# Fitting a nanobody to a GYD family protein

This site on a bacterial GYD family protein poses a mixed chemical problem. Its largely helical surface sets oily side chains among acids and bases, so a binder must cover the nonpolar patches without leaving charges buried and unpaired. The binder here is a 112-residue nanobody.

Target sequence: MATFISLVSFTDQGIRNVKDSPDRFVAFKAMAEQLGISVKAAYWTTGSYDMVLIVEGAEDVGTALLLKVASLGNIRTQTLRGFSEQEFRGFIAAMR

Starting nanobody: EVQLVESGGGLVQAGGSLRLSCVASGITEDGLWMAWYRQPPGNERDWVATILDDITAYADSVKGRFTVSRDNAKNTLYLQMNSLEPEDTATYYCWDGDNSIWGQGTLVTVSS

Predicted complex (target, then binder):
Amino acid sequence: MATFISLVSFTDQGIRNVKDSPDRFVAFKAMAEQLGISVKAAYWTTGSYDMVLIVEGAEDVGTALLLKVASLGNIRTQTLRGFSEQEFRGFIAAMR
Amino acid sequence: EVQLVESGGGLVQAGGSLRLSCVASGITEDGLWMAWYRQPPGNERDWVATILDDITAYADSVKGRFTVSRDNAKNTLYLQMNSLEPEDTATYYCWDGDNSIWGQGTLVTVSS
């Protein structure tokens, strides 16, 4: 299980259809959970991005789902692999 | 121009079954991501079931009783509703996530 943080931008199509974004998210969350991907947090944001999602699950499953959803043309994402404080402390210990 | 037309609603006794259909007309392309939502009288619209490609998911309140499926040759999405309860009374809407289009709805009334 790995943590990912997705920074979501609406495409031109996505912003024209922004009224569907909450319903699209509910359907997305349900599909993700069916595949073993847990949606830990989701926020619609202002600024450089339009949504932030924090998810946990298998990287290959999450990437495939993201590609299917993004290919529909409403979003683009930048996705970060996240590490907890405990995980990061382990990396620091291994530096030595 | 894609349009979605739902049908199959009606009055049914508790414990009964109905099958809803949603026919997509106009263009084409994919219908890869579709879903059913319902709006009970006087309440907000709730998600019921979704299908993305071959992945299906269901709301807890309908799991085991409802089945979503589709026939791509007919551009039709189905919702099989079994063991209906009065709480399933709602207007059921089809949604096409690819094109961000909603149908006009079909009313399902489940009487005791």
């Amino acid at each position: 299980m790995a943590t990912f943080i997705s920074l979501v931008s609406f495409t031109d199509q996505g912003i024209r259809n922004v009224k569907d974004s909450p319903d699209r998210f509910v359907a997305f969350k349900a599909m993700a959970e069916q595949l073993g991907i847990s949606v830990k947090a989701a926020y619609w944001t202002t600024g450089s991005y339009d949504m932030v999602l924090i998810v946990e699950g298998a990287e290959d499953v999450g990437t495939a789902l993201l590609l299917k959803v993004a290919s529909l043309g409403n979003i683009r994402t930048q996705t970060l692999r996240g590490f907890s404080e405990q995980e990061f402390r382990g990396f620091i210990a291994a530096m030595r | 121009e894609v349009q979605l037309v739902e049908s199959g609603g009606g009055l049914v006794q508790a414990g009964g079954s109905l099958r809803l259909s949603c026919v997509a007309s106009g263009i084409t392309e994919d219908g890869l991501w579709m879903a059913w939502y319902r709006q009970p009288p006087g309440n907000e619209r709730d998600w019921v079931a979704t299908i993305l490609d071959d992945i299906t998911a269901y709301a807890d309140s309908v799991k085991g009783r409802f089945t979503v499926s589709r026939d791509n040759a007919k551009n039709t999405l189905y919702l099989q509703m079994n063991s209906l309860e009065p709480e399933d009374t709602a207007t059921y809407y089809c949604w096409d996530g690819d094109n961000s289009i909603w149908g006009q709805g079909t009313l399902v009334t489940v009487s005791s």

Every structure and outcome below is computed, and none is measured in an assay. Residues are numbered sequentially along each chain, not by an antibody convention. All edits are to the nanobody, and each mutant is made from and compared with the parent sequence, the best design up to that point.

## 1. W33K

Could W33K give the binder a tighter predicted hold on the target?

No, a far looser one. In CDR1, W33 lies against the target's R24, A27, F28, M31, V69 and L72. With lysine, the model finds no reliable arrangement of the two proteins. A narrow, charged side chain probably cannot replace a broad ring on this mostly nonpolar patch.

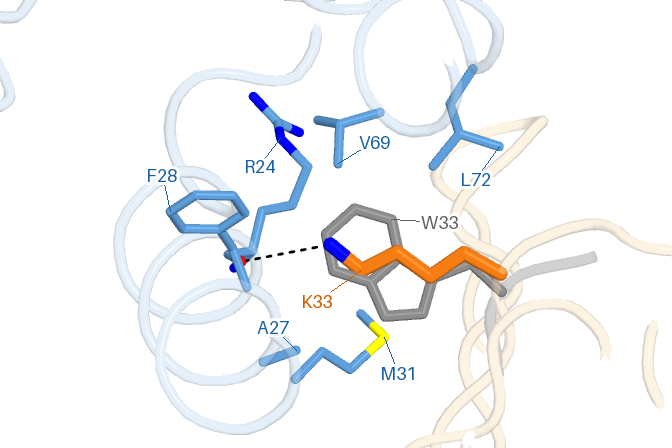
W33K near target R24, F28, M31 and L72, with the old side chain gray, the new one orange and target residues blue, as in every close-up. Each close-up shows one of several predicted models, with close polar atoms joined by dashes; the description keeps to bonds found in a majority of the models.

## 2. W95R/D98E

After W95R/D98E, how well is the binder expected to bind?

Probably far less well than before. In CDR3, W95 hydrogen-bonds to target D20 and rests against R24, while D98 only grazes target Q13 and L72. The mutant's placement is uncertain. Arginine might be repelled by R24, but the two edits cannot be judged separately.

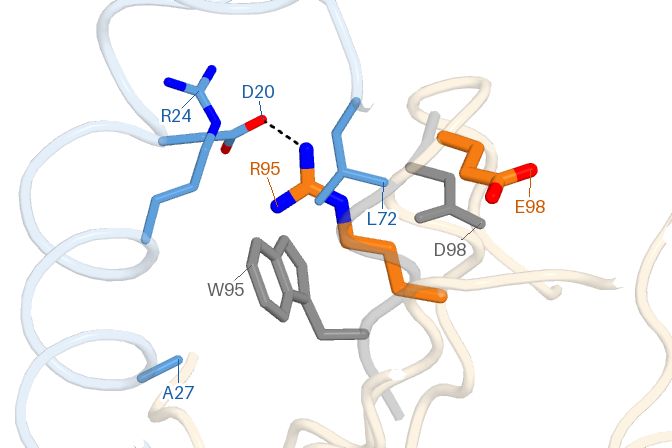
W95R/D98E with target D20, R24, A27 and L72.

## 3. S100L

Following S100L, how does predicted binding compare with the parent sequence?

It is much worse. S100, in CDR3, touches target N17 and hydrogen-bonds to D20 and R24. Leucine is larger and its side chain forms no hydrogen bonds, which may explain why no convincing complex emerges.

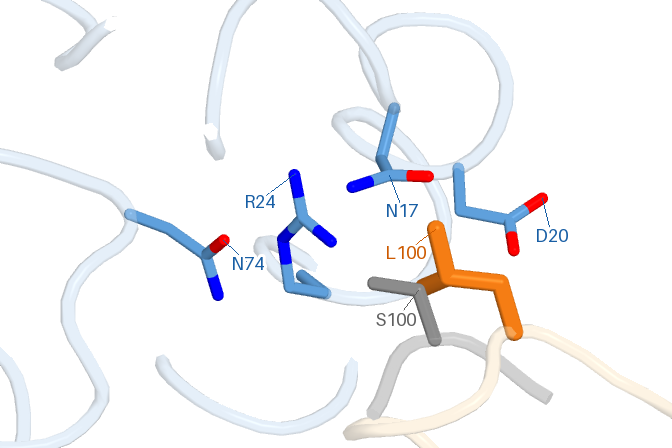
S100L with target N17, D20, R24 and N74.

## 4. W33E/G97E

Could W33E/G97E tighten the modelled hold on the target?

No, it loosens greatly, and the model cannot place the binder with confidence. The mutant gives up the W33 ring and adds an acid at G97, a CDR3 residue whose backbone hydrogen-bonds to target R24. Given W33K, losing the ring could be enough, leaving the effect of G97E unknown.

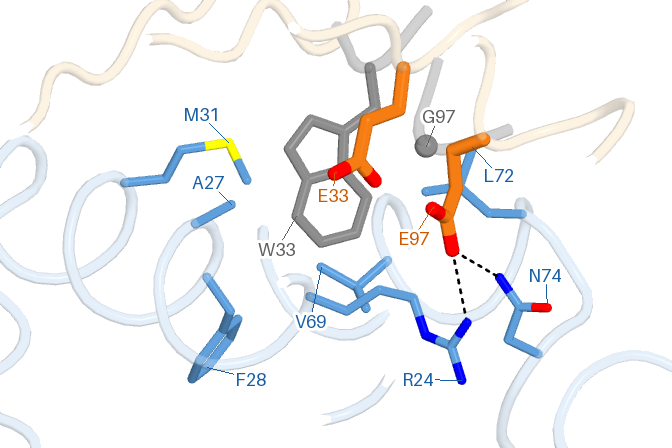
W33E/G97E with target R24, F28, M31, L72 and N74.

## 5. L52I

After L52I, what binding does the model expect?

Probably much weaker binding than before. L52, in CDR2, nestles against target M31 and K68, yet its isomer yields no dependable complex. Isoleucine is similarly oily but branches closer to the backbone, so shape is the likely problem.

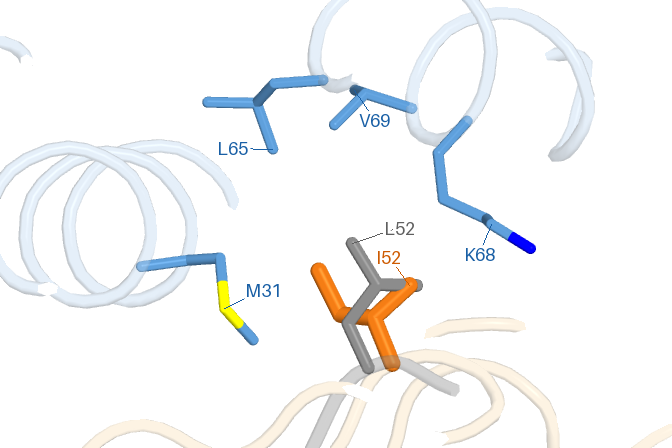
L52I with target M31, L65, K68 and V69.

## 6. I55M/T56V

Following I55M/T56V, how does the mutant compare with the parent sequence?

It is predicted to bind worse. In CDR2, I55 touches target L35, and M55 extends to M31 and K68 as well. T56 skims target Q34, and V56 skims both Q34 and M31. The binder's A57 gains contact with target M31, but its W33 and T50 lose theirs. The new contacts may come at the expense of better ones, though neither edit is isolated.

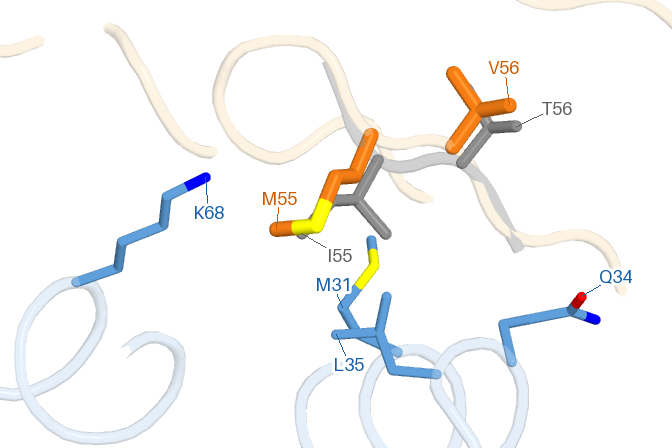
I55M/T56V with target M31, Q34, L35 and K68.

## 7. D53S

Could D53S give the binder a firmer predicted grip?

No, a looser one. D53, in CDR2, forms a salt bridge with target K68, whereas the short, neutral serine scarcely reaches that lysine. The lost charge pair is the likely cost.

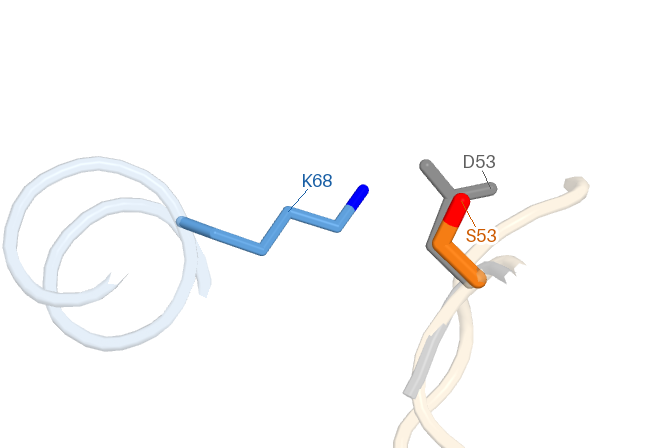
D53S with target K68.

## 8. S100D

After S100D, how well should the binder bind in the model?

Probably far less well, with no trustworthy placement on the target. The serine hydroxyl can both donate and accept hydrogen bonds, which suits its position between target D20 and R24. Aspartate might attract R24, but it cannot donate and would probably repel D20.

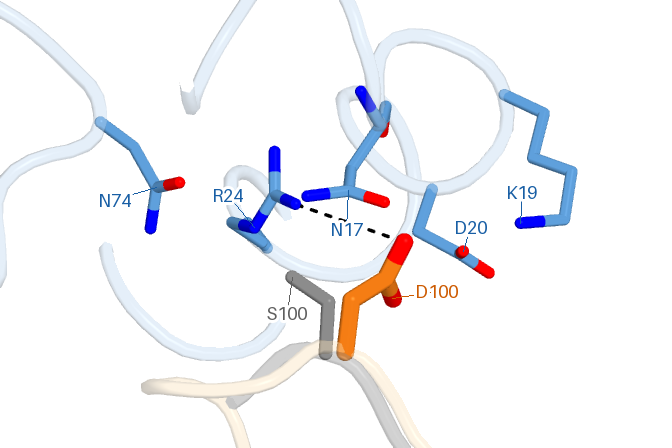
S100D with target N17, K19, D20, R24 and N74.

## 9. A57G

Following A57G, how does computed binding compare with the parent sequence?

It is worse. The methyl of A57, in CDR2, sits against target A30, while glycine only brushes M31 and Q34. The binder's T50 gains contact with target A27, and I55 with K68. However, W33 loses target F28 and M31, and framework W102 loses its hydrogen bond to target D20. The methyl may help seat the whole binder.

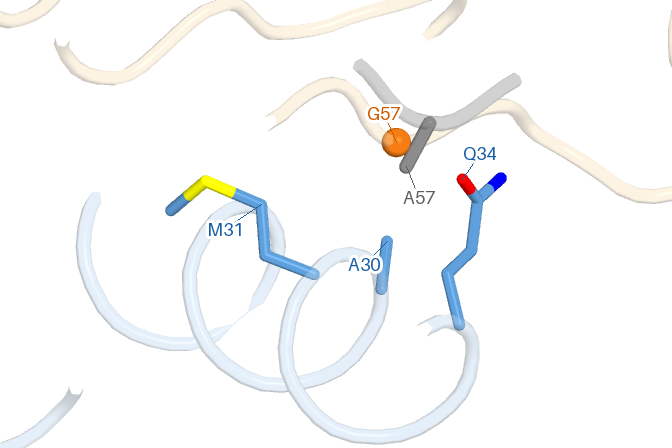
A57G with target A30, M31 and Q34.

## 10. L32Y/W33Y

Could L32Y/W33Y strengthen the predicted hold?

No, it becomes far looser, and no clear binding mode remains. In CDR1, L32 touches target L72, next to the patch covered by W33. Tyrosine at 33 is still aromatic but smaller and more polar, while tyrosine at 32 adds bulk. Either could be responsible.

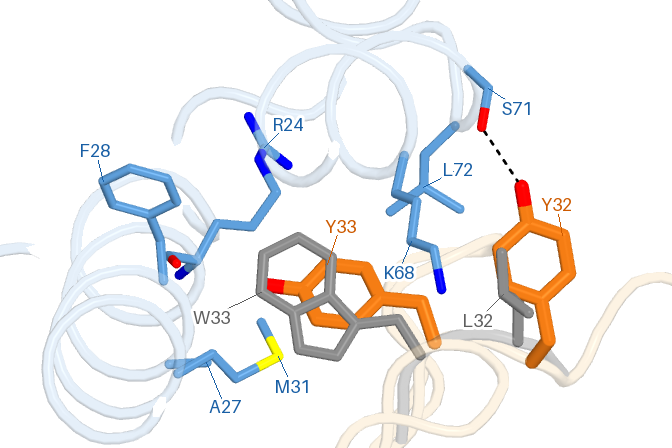
L32Y/W33Y with target R24, F28, M31, K68 and L72.

## 11. T50V/S100E

After T50V/S100E, how well is the binder predicted to bind?

Probably much less well, and the modelled complex is unreliable. T50, in CDR2, touches target M31, and valine keeps its shape without the hydroxyl. S100E again brings an acid near target D20. The S100D result makes this edit the stronger suspect, without clearing T50V.

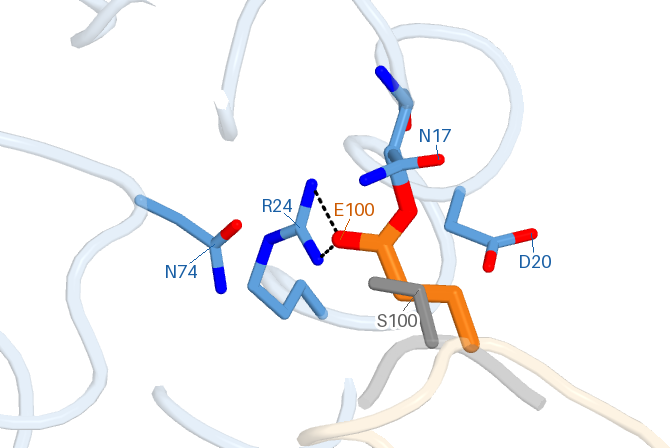
S100E with target N17, D20, R24 and N74.

## 12. W95D

Following W95D, where does predicted binding stand relative to the parent sequence?

It is far worse, with no settled position for the binder. Tryptophan offers an NH to target D20 and a flat surface to R24. Aspartate offers neither and may repel D20. Together with the mutant carrying W95R, this suggests that a charge of either sign is a poor substitute for the ring.

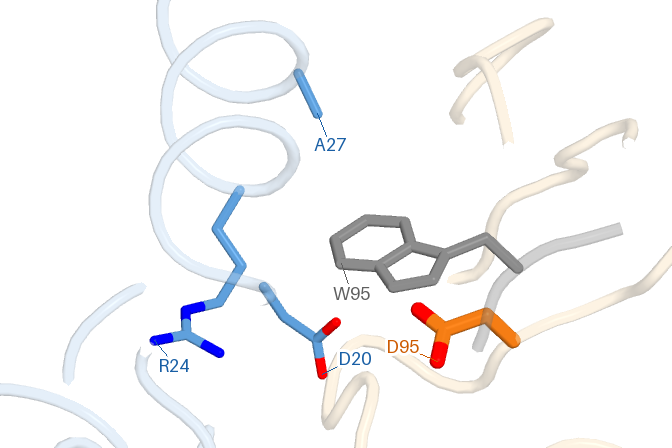
W95D with target D20, R24 and A27.

## 13. L32E/I55L

Could L32E/I55L give the binder a tighter modelled hold?

Yes, a tighter one. Where L32 touches target L72, E32 forms a salt bridge with K68, the lysine also paired with the binder's D53. L55 keeps the contact with target L35 and adds M31. The binder's D98 also gains a backbone hydrogen bond to target Q13 and settles against L72. Both charge pairing and closer nonpolar fit could contribute, so the credit belongs to the pair. Both edits enter the parent sequence.

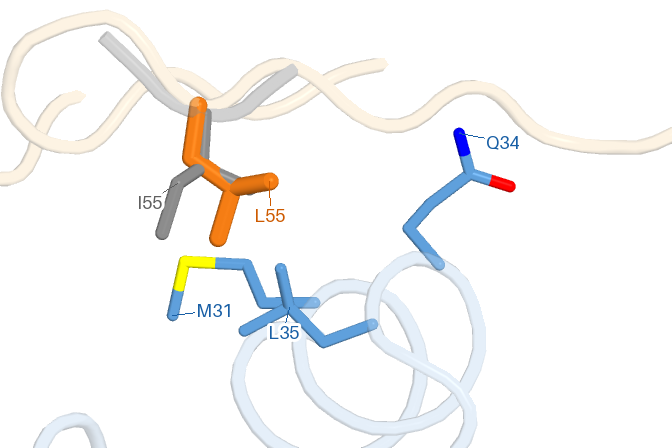
I55L with target M31, Q34 and L35.

## 14. S100N

After S100N, what binding is expected?

Probably weaker binding than before. Asparagine keeps the contact with target N17 and the hydrogen bond to R24, but bonds to N74 in place of D20. The binder's D98 also loses its backbone bond to target Q13. With the earlier substitutions, this suggests that position 100 needs serine's small size as well as its neutral polarity.

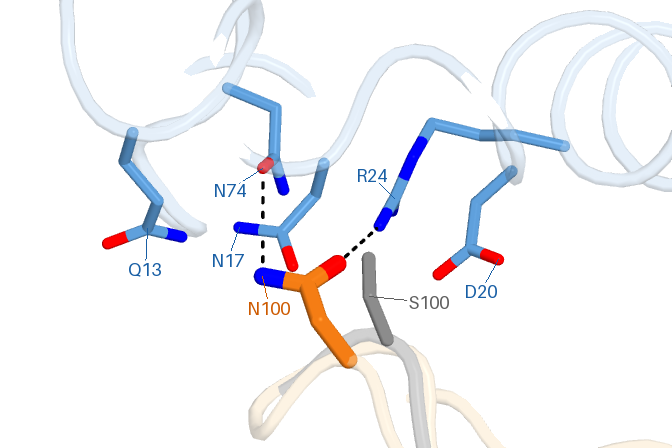
S100N with target Q13, N17, D20, R24 and N74.

## 15. A57M/D98L

Following A57M/D98L, how does the mutant compare with the parent sequence?

It is predicted to bind much worse, and its orientation is in doubt. Methionine may crowd the spot where A57 meets target A30. Leucine removes the polar side chain of D98, which lies against target L72 and bonds to Q13 through its backbone. The blame cannot be divided.

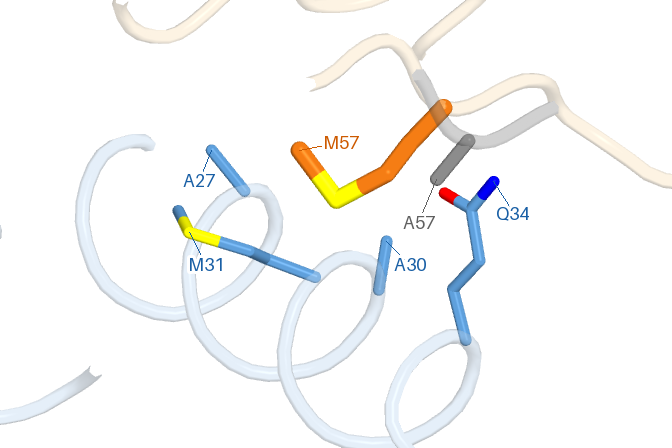
A57M with target A27, A30, M31 and Q34.

## 16. D98Q

Could D98Q give the binder a stronger predicted hold?

Yes, a stronger one. Q98 retains the contact with target L72 and the backbone hydrogen bond to Q13, and adds another to N74. Because the new bond also uses the binder's backbone, the longer, neutral side chain may act indirectly by helping CDR3 settle. D98Q joins L32E/I55L in the parent sequence.

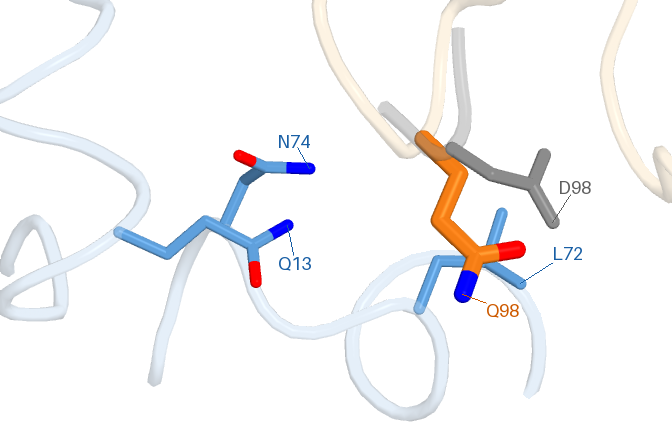
D98Q with target Q13, L72 and N74.

## 17. E29S/G97V

After E29S/G97V, how well does the binder bind in the prediction?

Probably about as well as before. Position 29, in CDR1, makes no lasting target contact with either residue. V97 keeps the backbone bond to target R24 and also leans against it. The binder's T56 gains a backbone bond to target Q34, and W95 a contact with D23. Meanwhile L55 loses target Q34, W95 loses its bond to target D20, and S100 no longer presses against D20. These shifts seem to cancel, and neither edit is kept.

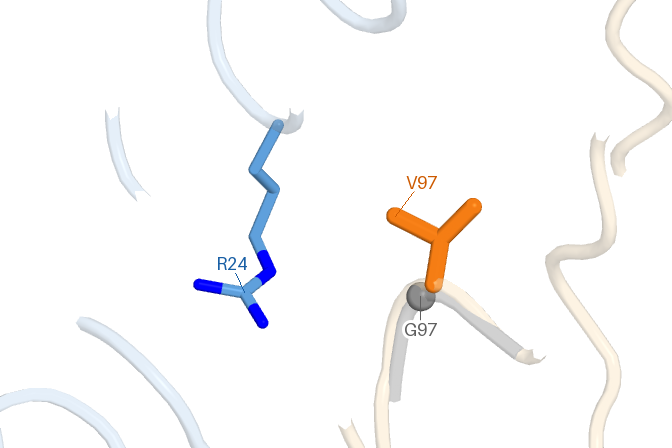
G97V with target R24.

## 18. L52V/N99T

Following L52V/N99T, how does computed binding compare with the parent sequence?

It is far worse. V52 still touches target M31 and K68, and in CDR3, T99 grazes target N17 just as N99 does. The losses lie elsewhere: the binder's W33 parts from target R24 and M31, and L55 from Q34. Valine branches near the backbone like isoleucine, so it may disturb neighboring packing, although N99T could contribute.

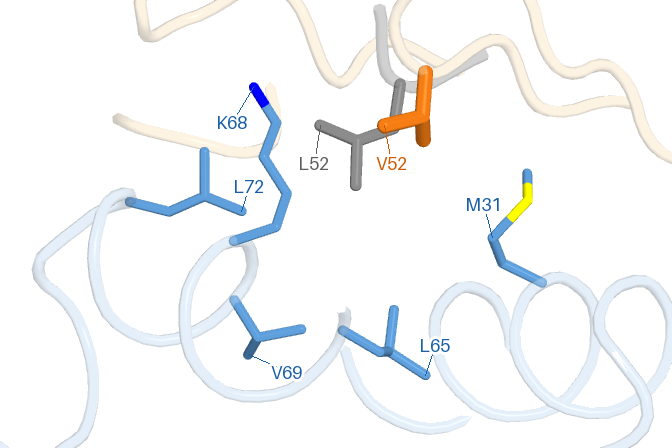
L52V with target M31, L65, K68, V69 and L72.

## The resulting design

The best design carries L32E/I55L/D98Q. It is predicted to bind far better than the starting nanobody, with a confidently modelled interface.

Final nanobody: EVQLVESGGGLVQAGGSLRLSCVASGITEDGEWMAWYRQPPGNERDWVATILDDLTAYADSVKGRFTVSRDNAKNTLYLQMNSLEPEDTATYYCWDGQNSIWGQGTLVTVSS

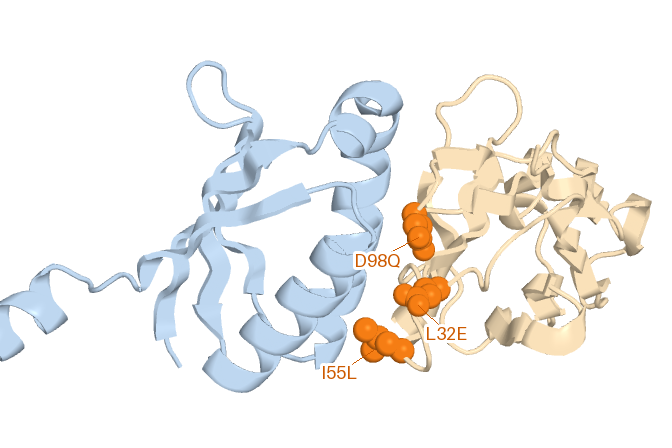
The whole final complex, with the target pale blue, the binder pale orange and side chains that differ from the start as orange spheres.

## What this target wants from a binder

The predictions favor a tryptophan at binder position 33 covering the target's patch around F28, M31 and L72. Nearby, they favor leucine at 52 against target M31 and K68, and alanine at 57 against target A30. Target K68 suits acidic partners: D53 is supported on its own, while E32 is supported together with L55, which covers target M31, Q34 and L35.

Around target D20 and R24, the predictions favor W95 for its ring and NH, and S100 for its small hydroxyl. Glutamine is preferred at 98, beside target Q13, L72 and N74, and position 97 appears to tolerate valine. The framework also takes part, though no mutant tests it: Y37 and R45 engage target D23, W47 covers target V26 and A30, and W102 bonds to target D20.

The predictions argue against charges in place of W33 or W95, anything larger or acidic at 100, branching near the backbone at 52, and removing the D53 charge or the A57 methyl. They favor new contacts that leave the packing around W33 and the bonds to target D20 intact.